A lone tryptophan marks this site on an ArsC family protein from Pseudomonadota. It sits in a helical stretch alongside small alanines, a glutamine and acidic glutamates, with a strand nearby. Our binder is a nanobody, and residues are numbered sequentially along each chain, not by an antibody scheme.

Here is the target: MKGAFLLCFTASKHKEIAALITVYGIKNCDTIKKARNWLSDNDIEYRFHDFRADGLDAATIELWIAQAGWETVLNRRGTTWRKLDPSIQEATTSDNVAALLAEHPAMIKRPVLDNDGVITIGFKAEQYQTIFN

And here is the starting nanobody: EVQLVESGGGLVQPGGSLTLSCAASGFTLSSFNMAWYRQAPGKKRELVAGIETGGSARYMDSVKGRFTISRDNAKNSVYLQMNSLRAEDTAVYYCAAFLTDPDTGTILARYWGQGTLVTVSS

Computed backbone of the complex, before any changes:
């Protein structure tokens, strides 16, 4: 491959792995807008993934839970959770929560920042400053 | 010095069993979410199983019912029991540890082991 040619010349200085930064959430959510504005204002390139427009599978949610814990990922303070059938709320465990969140992504604490595989939940400017500076 | 050291990998026939162990040193494992990942040649690293601080376990679909993750906080170790092994389970298996603030979701520490090779072949 002629494109791989550059990787063979000077490994230490031309070895470049671009960080893949993804912000997950719901487009019109106020906290999502704040996170995206902060990233843009700080000249950080990122991809936005809208839970509803772009879909979200349980396998992606499983990756977040493995790092942050299922109770950290689940937003129990919102109306979507509070309006669920109490039997569903009581039955929710680590085993089934990813599927539940895939069906009801409004119950995911947001934004979810994926910085090259490192997951951060929620937005605080001080926290993002620590991550990127 | 923080380390995660995997052991128990090897060559096994299809249908066989292996137990992987992950010993932590330099930190106390009990406060960490622990996971096993694997990477086959030419493939992306994928989550195999995770176990949270409270003991809740999760599994990728292809290993559910065959693999069991467990933790022994007194021994500062995590285990992966692998039964009914298949050729597609061939991979380097990595232990990972994540310390997360449960209120904010911040990853406070992230550690990876060096990996142990599992080969499932006749």

We compare each variant with the template, meaning the best design so far, and every swap is in the binder. All the structures and effects come from computation, and none from experiment.

## T100I

We begin in CDR3 with T100I, which ranks about level with the template. Threonine hydrogen-bonds to the backbone of target Q67 and rests against A68, while isoleucine keeps only the A68 contact. That bond seems dispensable, but the template stays unchanged.

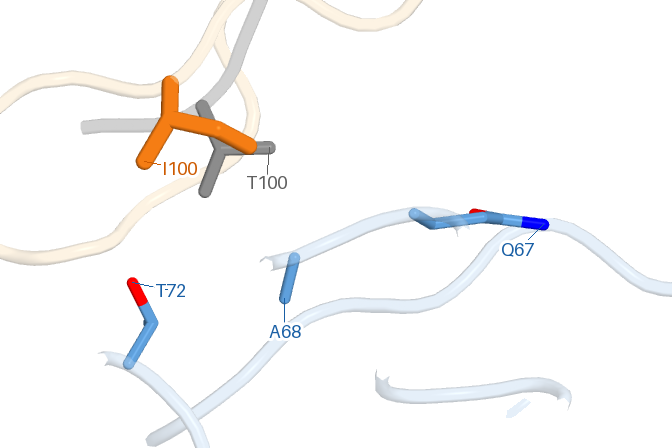
T100I is shown with the old side chain in gray, the new in orange, and target Q67, A68 and T72 in blue. Only one of the repeated predictions is pictured each time, with dashes for its possible hydrogen bonds; the text follows the consensus of the predictions, so the two can differ.

## T100I/P102V/T106L

Three CDR3 swaps together, T100I/P102V/T106L, give a predicted gain. I100 lies against target A68 and T72. Position 102 trades a backbone hydrogen bond to target T72 for one to K109, and meets E71. Position 106 gives up its hydrogen bond to target Q127 to lean on Q127 and K124. Binder N33 and Y37 also gain bonds to the target backbone.

Added nonpolar surface may seat the loop better, though no single swap can take the credit. All three enter the template.

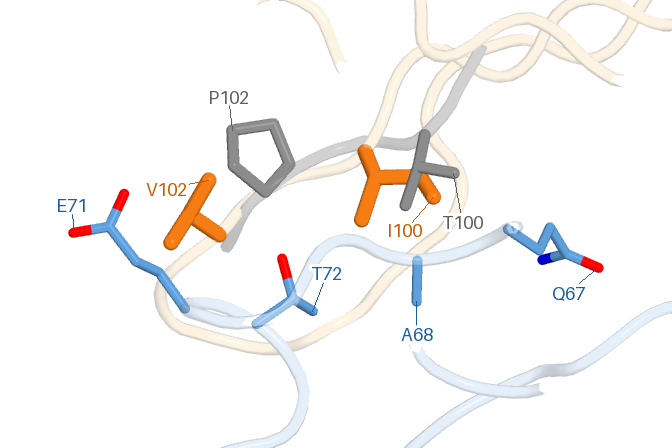
T100I and P102V appear beside target Q67, A68, E71 and T72.

## E52W/R58V/R110L

E52W/R58V/R110L, spanning CDR2 and CDR3, is predicted to destabilize the complex severely. In the template, E52 bonds to the backbone of target W70, R58 forms a salt bridge with target E62, and R110 touches target V118. The variant cannot be placed reliably. Losing those polar links may be the problem, but we cannot separate the swaps.

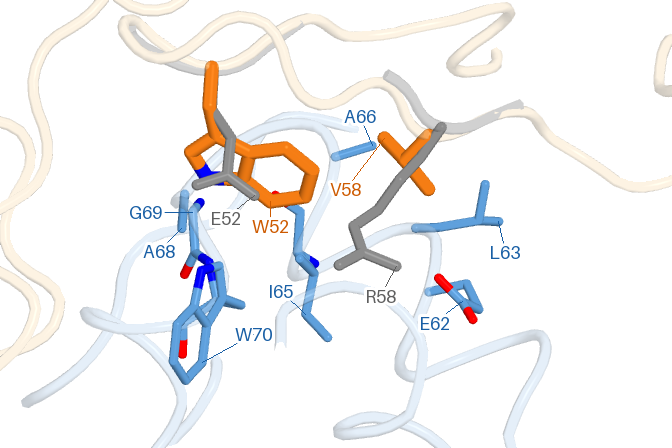
R58V and E52W are laid onto the template's pose near target E62, A66 and W70.

## V102D

In CDR3, V102D brings a large predicted loss. Valine sits against target E71, whereas aspartate leaves us without a trustworthy model of the complex. Repulsion between neighboring carboxylates is a plausible cause.

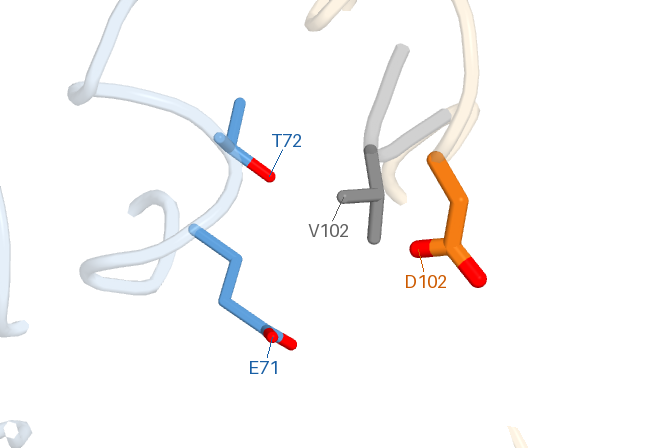
V102D is drawn with target E71 and T72.

## R58H

R58H, in CDR2, is predicted to stabilize the complex. Histidine replaces arginine's salt bridge to target E62 with a hydrogen bond, still bonds to S94, and keeps the packing against E62, I65, A66 and S94. Nearby, binder E52 settles against target W70. A compact polar ring may fit this helix face better than a long, flexible chain. We carry H58 forward.

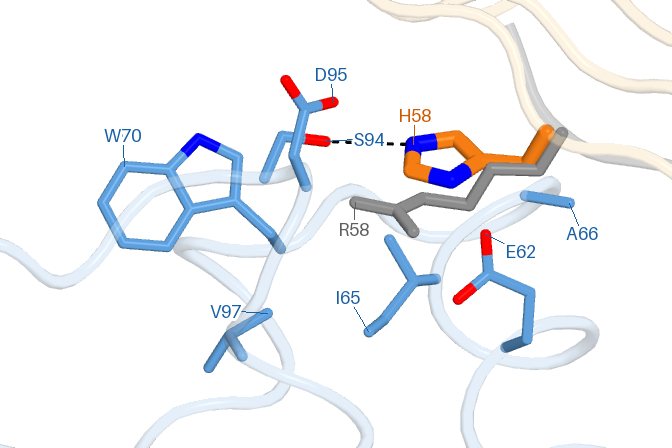
R58H faces target E62, I65, A66 and S94.

## S56G

Also in CDR2, S56G ranks better. Serine and glycine both only graze target S94, so local contacts do not explain it. Farther off, binder F98 gains target V118, and I100 shifts from target T72 to A68. Perhaps glycine's backbone freedom lets the binder adjust. G56 joins the template.

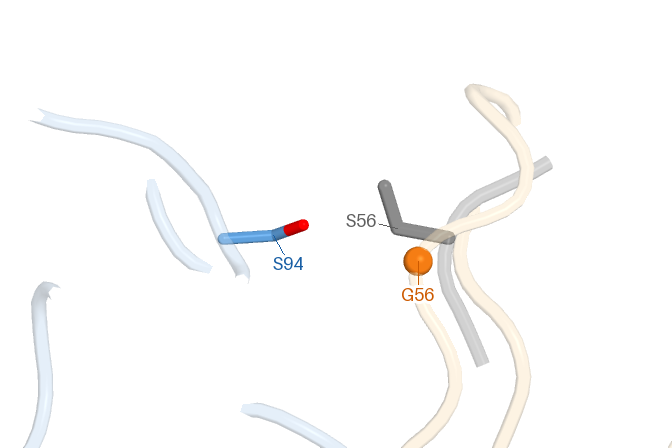
S56G is shown near target S94.

## N33L

Moving to CDR1, N33L gives a predicted loss. Asparagine hydrogen-bonds to the backbone of target Q67 and A68, while leucine merely touches A68. A hydrocarbon side chain probably leaves those backbone groups short of a partner, and N33 stays.

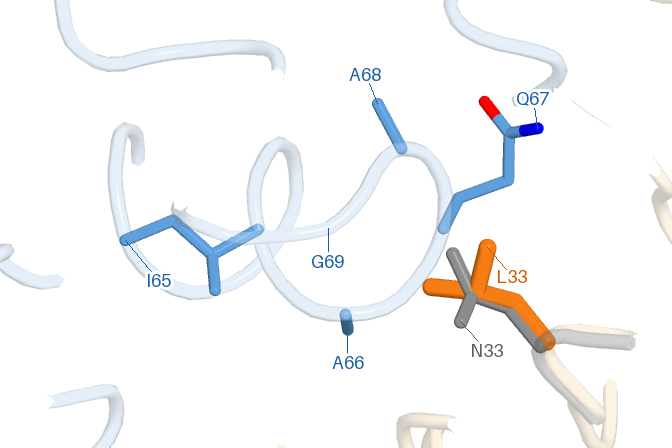
N33L lies alongside target residues I65 through G69.

## T104W

T104W, in CDR3, ranks worse than the template. Threonine scarcely reaches target I121, and tryptophan finds K124 instead. Among other shifts, binder F98 leaves target V118. The bulky ring makes a new contact, but the reason for the loss is unclear.

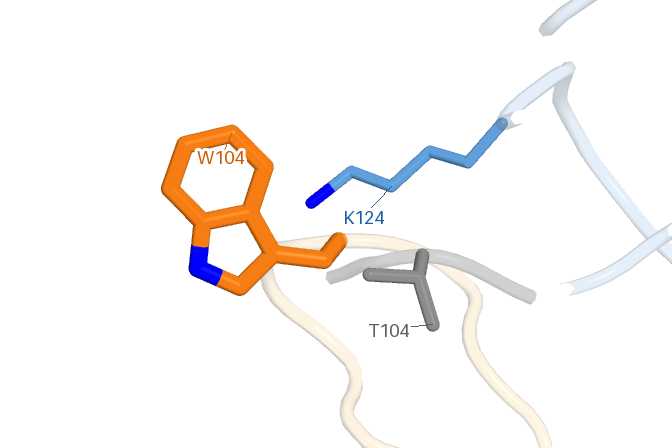
T104W appears with target K124.

## G105L

Next door, G105L leaves the ranking essentially unchanged. Glycine makes little contact, whereas leucine presses on target K109 and I121 and bonds through its backbone to Q127. However, binder L106 loses target Q127 and F98 loses target V118. The changes may cancel, and we keep glycine.

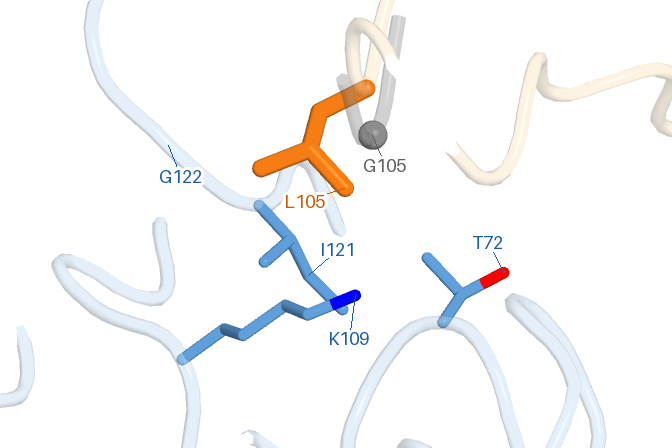
G105L is drawn among target T72, K109, I121 and G122.

## E52D

Back in CDR2, E52D is predicted to destabilize the complex. Glutamate lies against target G69 and W70 and bonds to the W70 backbone. Aspartate has the same charge but is one methylene shorter, and only brushes W70 and S94. Reach appears to matter here.

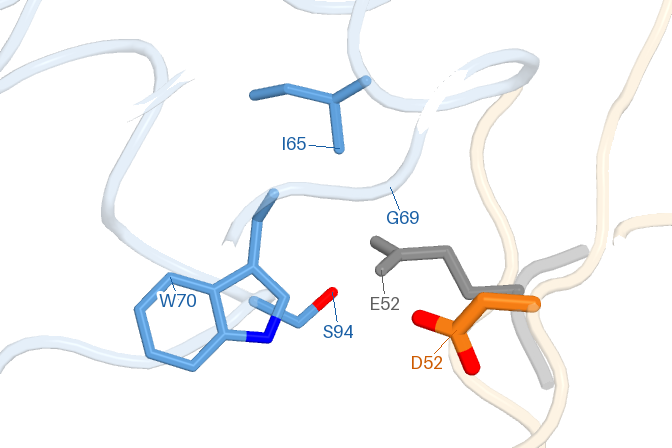
E52D is shown with target I65, G69, W70 and S94.

## H58S

With H58S in the same loop, we get a predicted loss. Serine still touches target E62 and A66, but loses histidine's hydrogen bond to E62 and its contacts with I65 and S94. It is probably too small for the patch, and a new salt bridge from binder K64 to target E62 does not make up the difference.

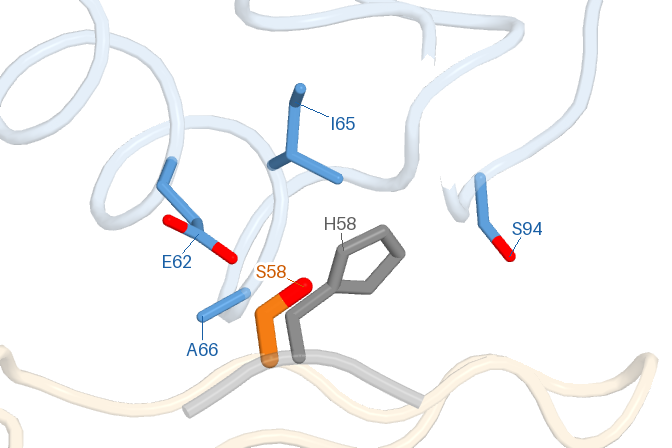
H58S sits opposite target E62, I65, A66 and S94.

## I100M

The CDR3 swap I100M comes out about even. Isoleucine contacts target A68, and methionine reaches both A68 and T72. There seems to be room for a longer nonpolar chain without a clear benefit, so I100 remains.

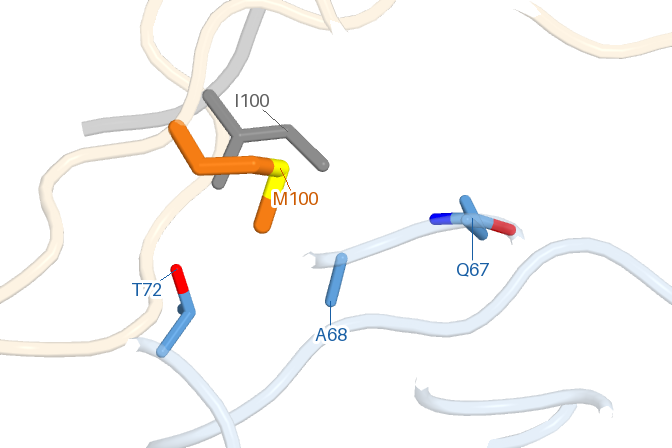
I100M appears beside target Q67, A68 and T72.

## G50L

G50L, in CDR2, ranks far worse. Glycine lies just within reach of target A66, and with leucine no dependable pose emerges. The likely lesson is that little contact need not mean spare room, since the chains may pass too closely for a large side chain.

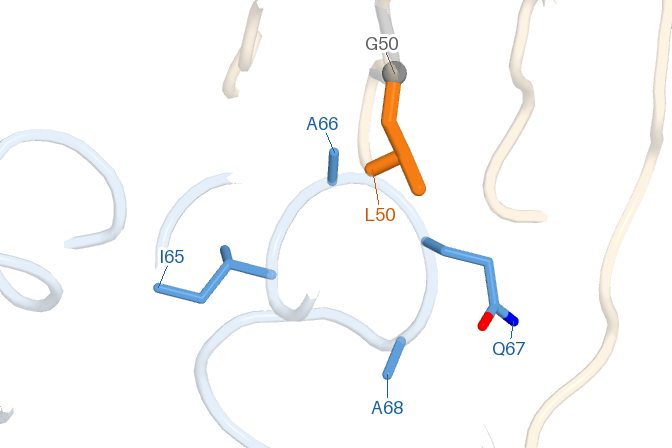
G50L is overlaid on the template's pose beside target I65, A66, Q67 and A68.

## I100V

Returning to CDR3, I100V produces a predicted loss. Valine touches target T72 instead of A68, while binder Y37 and F98 lose their packing on target G117 and V118. Threonine, isoleucine and methionine can each reach A68, which suggests that valine seats the loop less well.

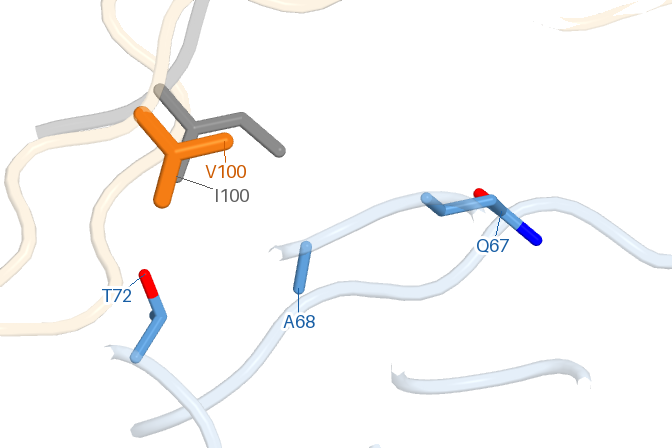
I100V is drawn with target Q67, A68 and T72.

## H58K/F98L/V102P

Across CDR2 and CDR3, H58K/F98L/V102P is predicted to destabilize the complex greatly. Lysine forms a salt bridge with target E62 and bonds to the S94 backbone, but no longer packs against S94. L98 keeps target Q67 and loses V118, and P102 keeps the backbone bond to target K109 and loses E71. Thinner packing may be responsible, though we cannot single out one swap.

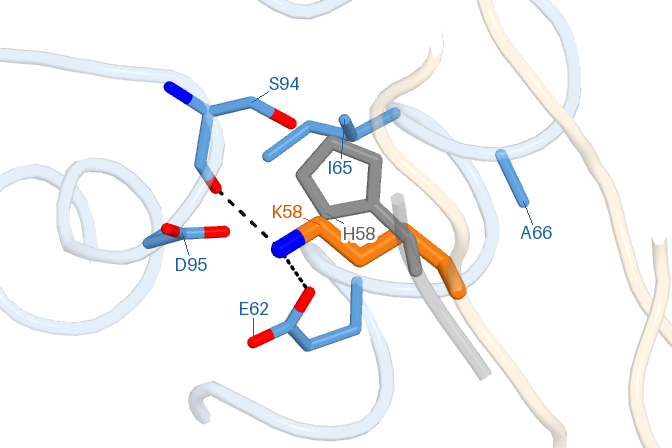
H58K faces target E62, I65, A66, S94 and D95.

## L106K

For L106K in CDR3, the predicted loss is large. Leucine rests on target Q127, which lysine hardly meets. Binder L47 and F98 also lose target Q67 and V118, respectively. A positive charge may be unwelcome so near target K124.

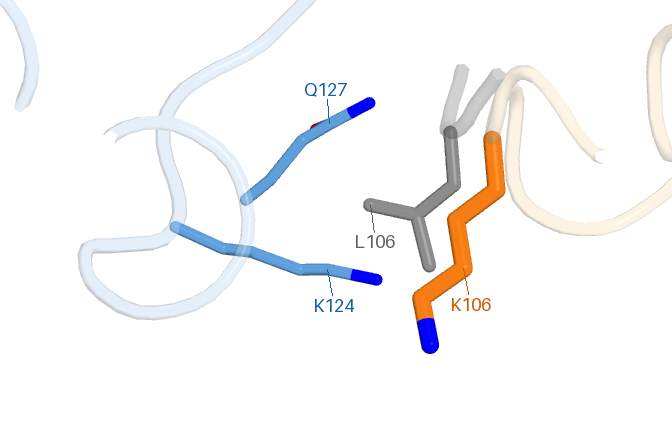
L106K is shown with target K124 and Q127.

## The resulting design

The best design carries S56G/R58H/T100I/P102V/T106L. It ranks far better than the start, and its interface is predicted with confidence.

Here is its sequence: EVQLVESGGGLVQPGGSLTLSCAASGFTLSSFNMAWYRQAPGKKRELVAGIETGGGAHYMDSVKGRFTISRDNAKNSVYLQMNSLRAEDTAVYYCAAFLIDVDTGLILARYWGQGTLVTVSS

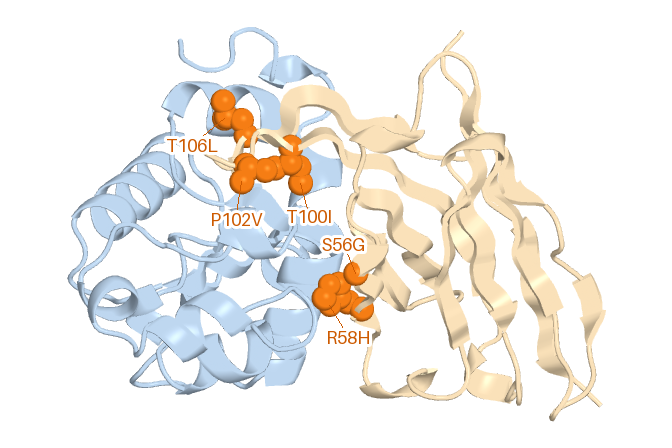
The whole complex shows the target in pale blue and the binder in pale orange, with side chains changed from the start as orange spheres.

So what does this target want? Along its helical stretch, the predictions favor polar side chains of suitable reach: asparagine at binder position 33 for the backbone of target Q67 and A68, glutamate at 52 for the backbone of target W70, and histidine at 58 to bond with target E62 while covering I65, A66 and S94. They also favor glycine at binder positions 50 and 56.

In CDR3, they favor a nonpolar set: F98 on target Q67 and V118, isoleucine or methionine at 100 on target A68, V102 on target E71 and L106 on target Q127. The framework, never varied here, completes the modelled interface, with binder Y37, R45 and W112 around target D116 to V118, L47 on target A66 and Q67, and K44 on target L20.

The predictions argue against shortening binder residues 52 to aspartate, 58 to serine or 100 to valine. They likewise disfavor leucine at 33 and tryptophan at 104, and, most strongly among single swaps, leucine at 50, aspartate at 102 and lysine at 106.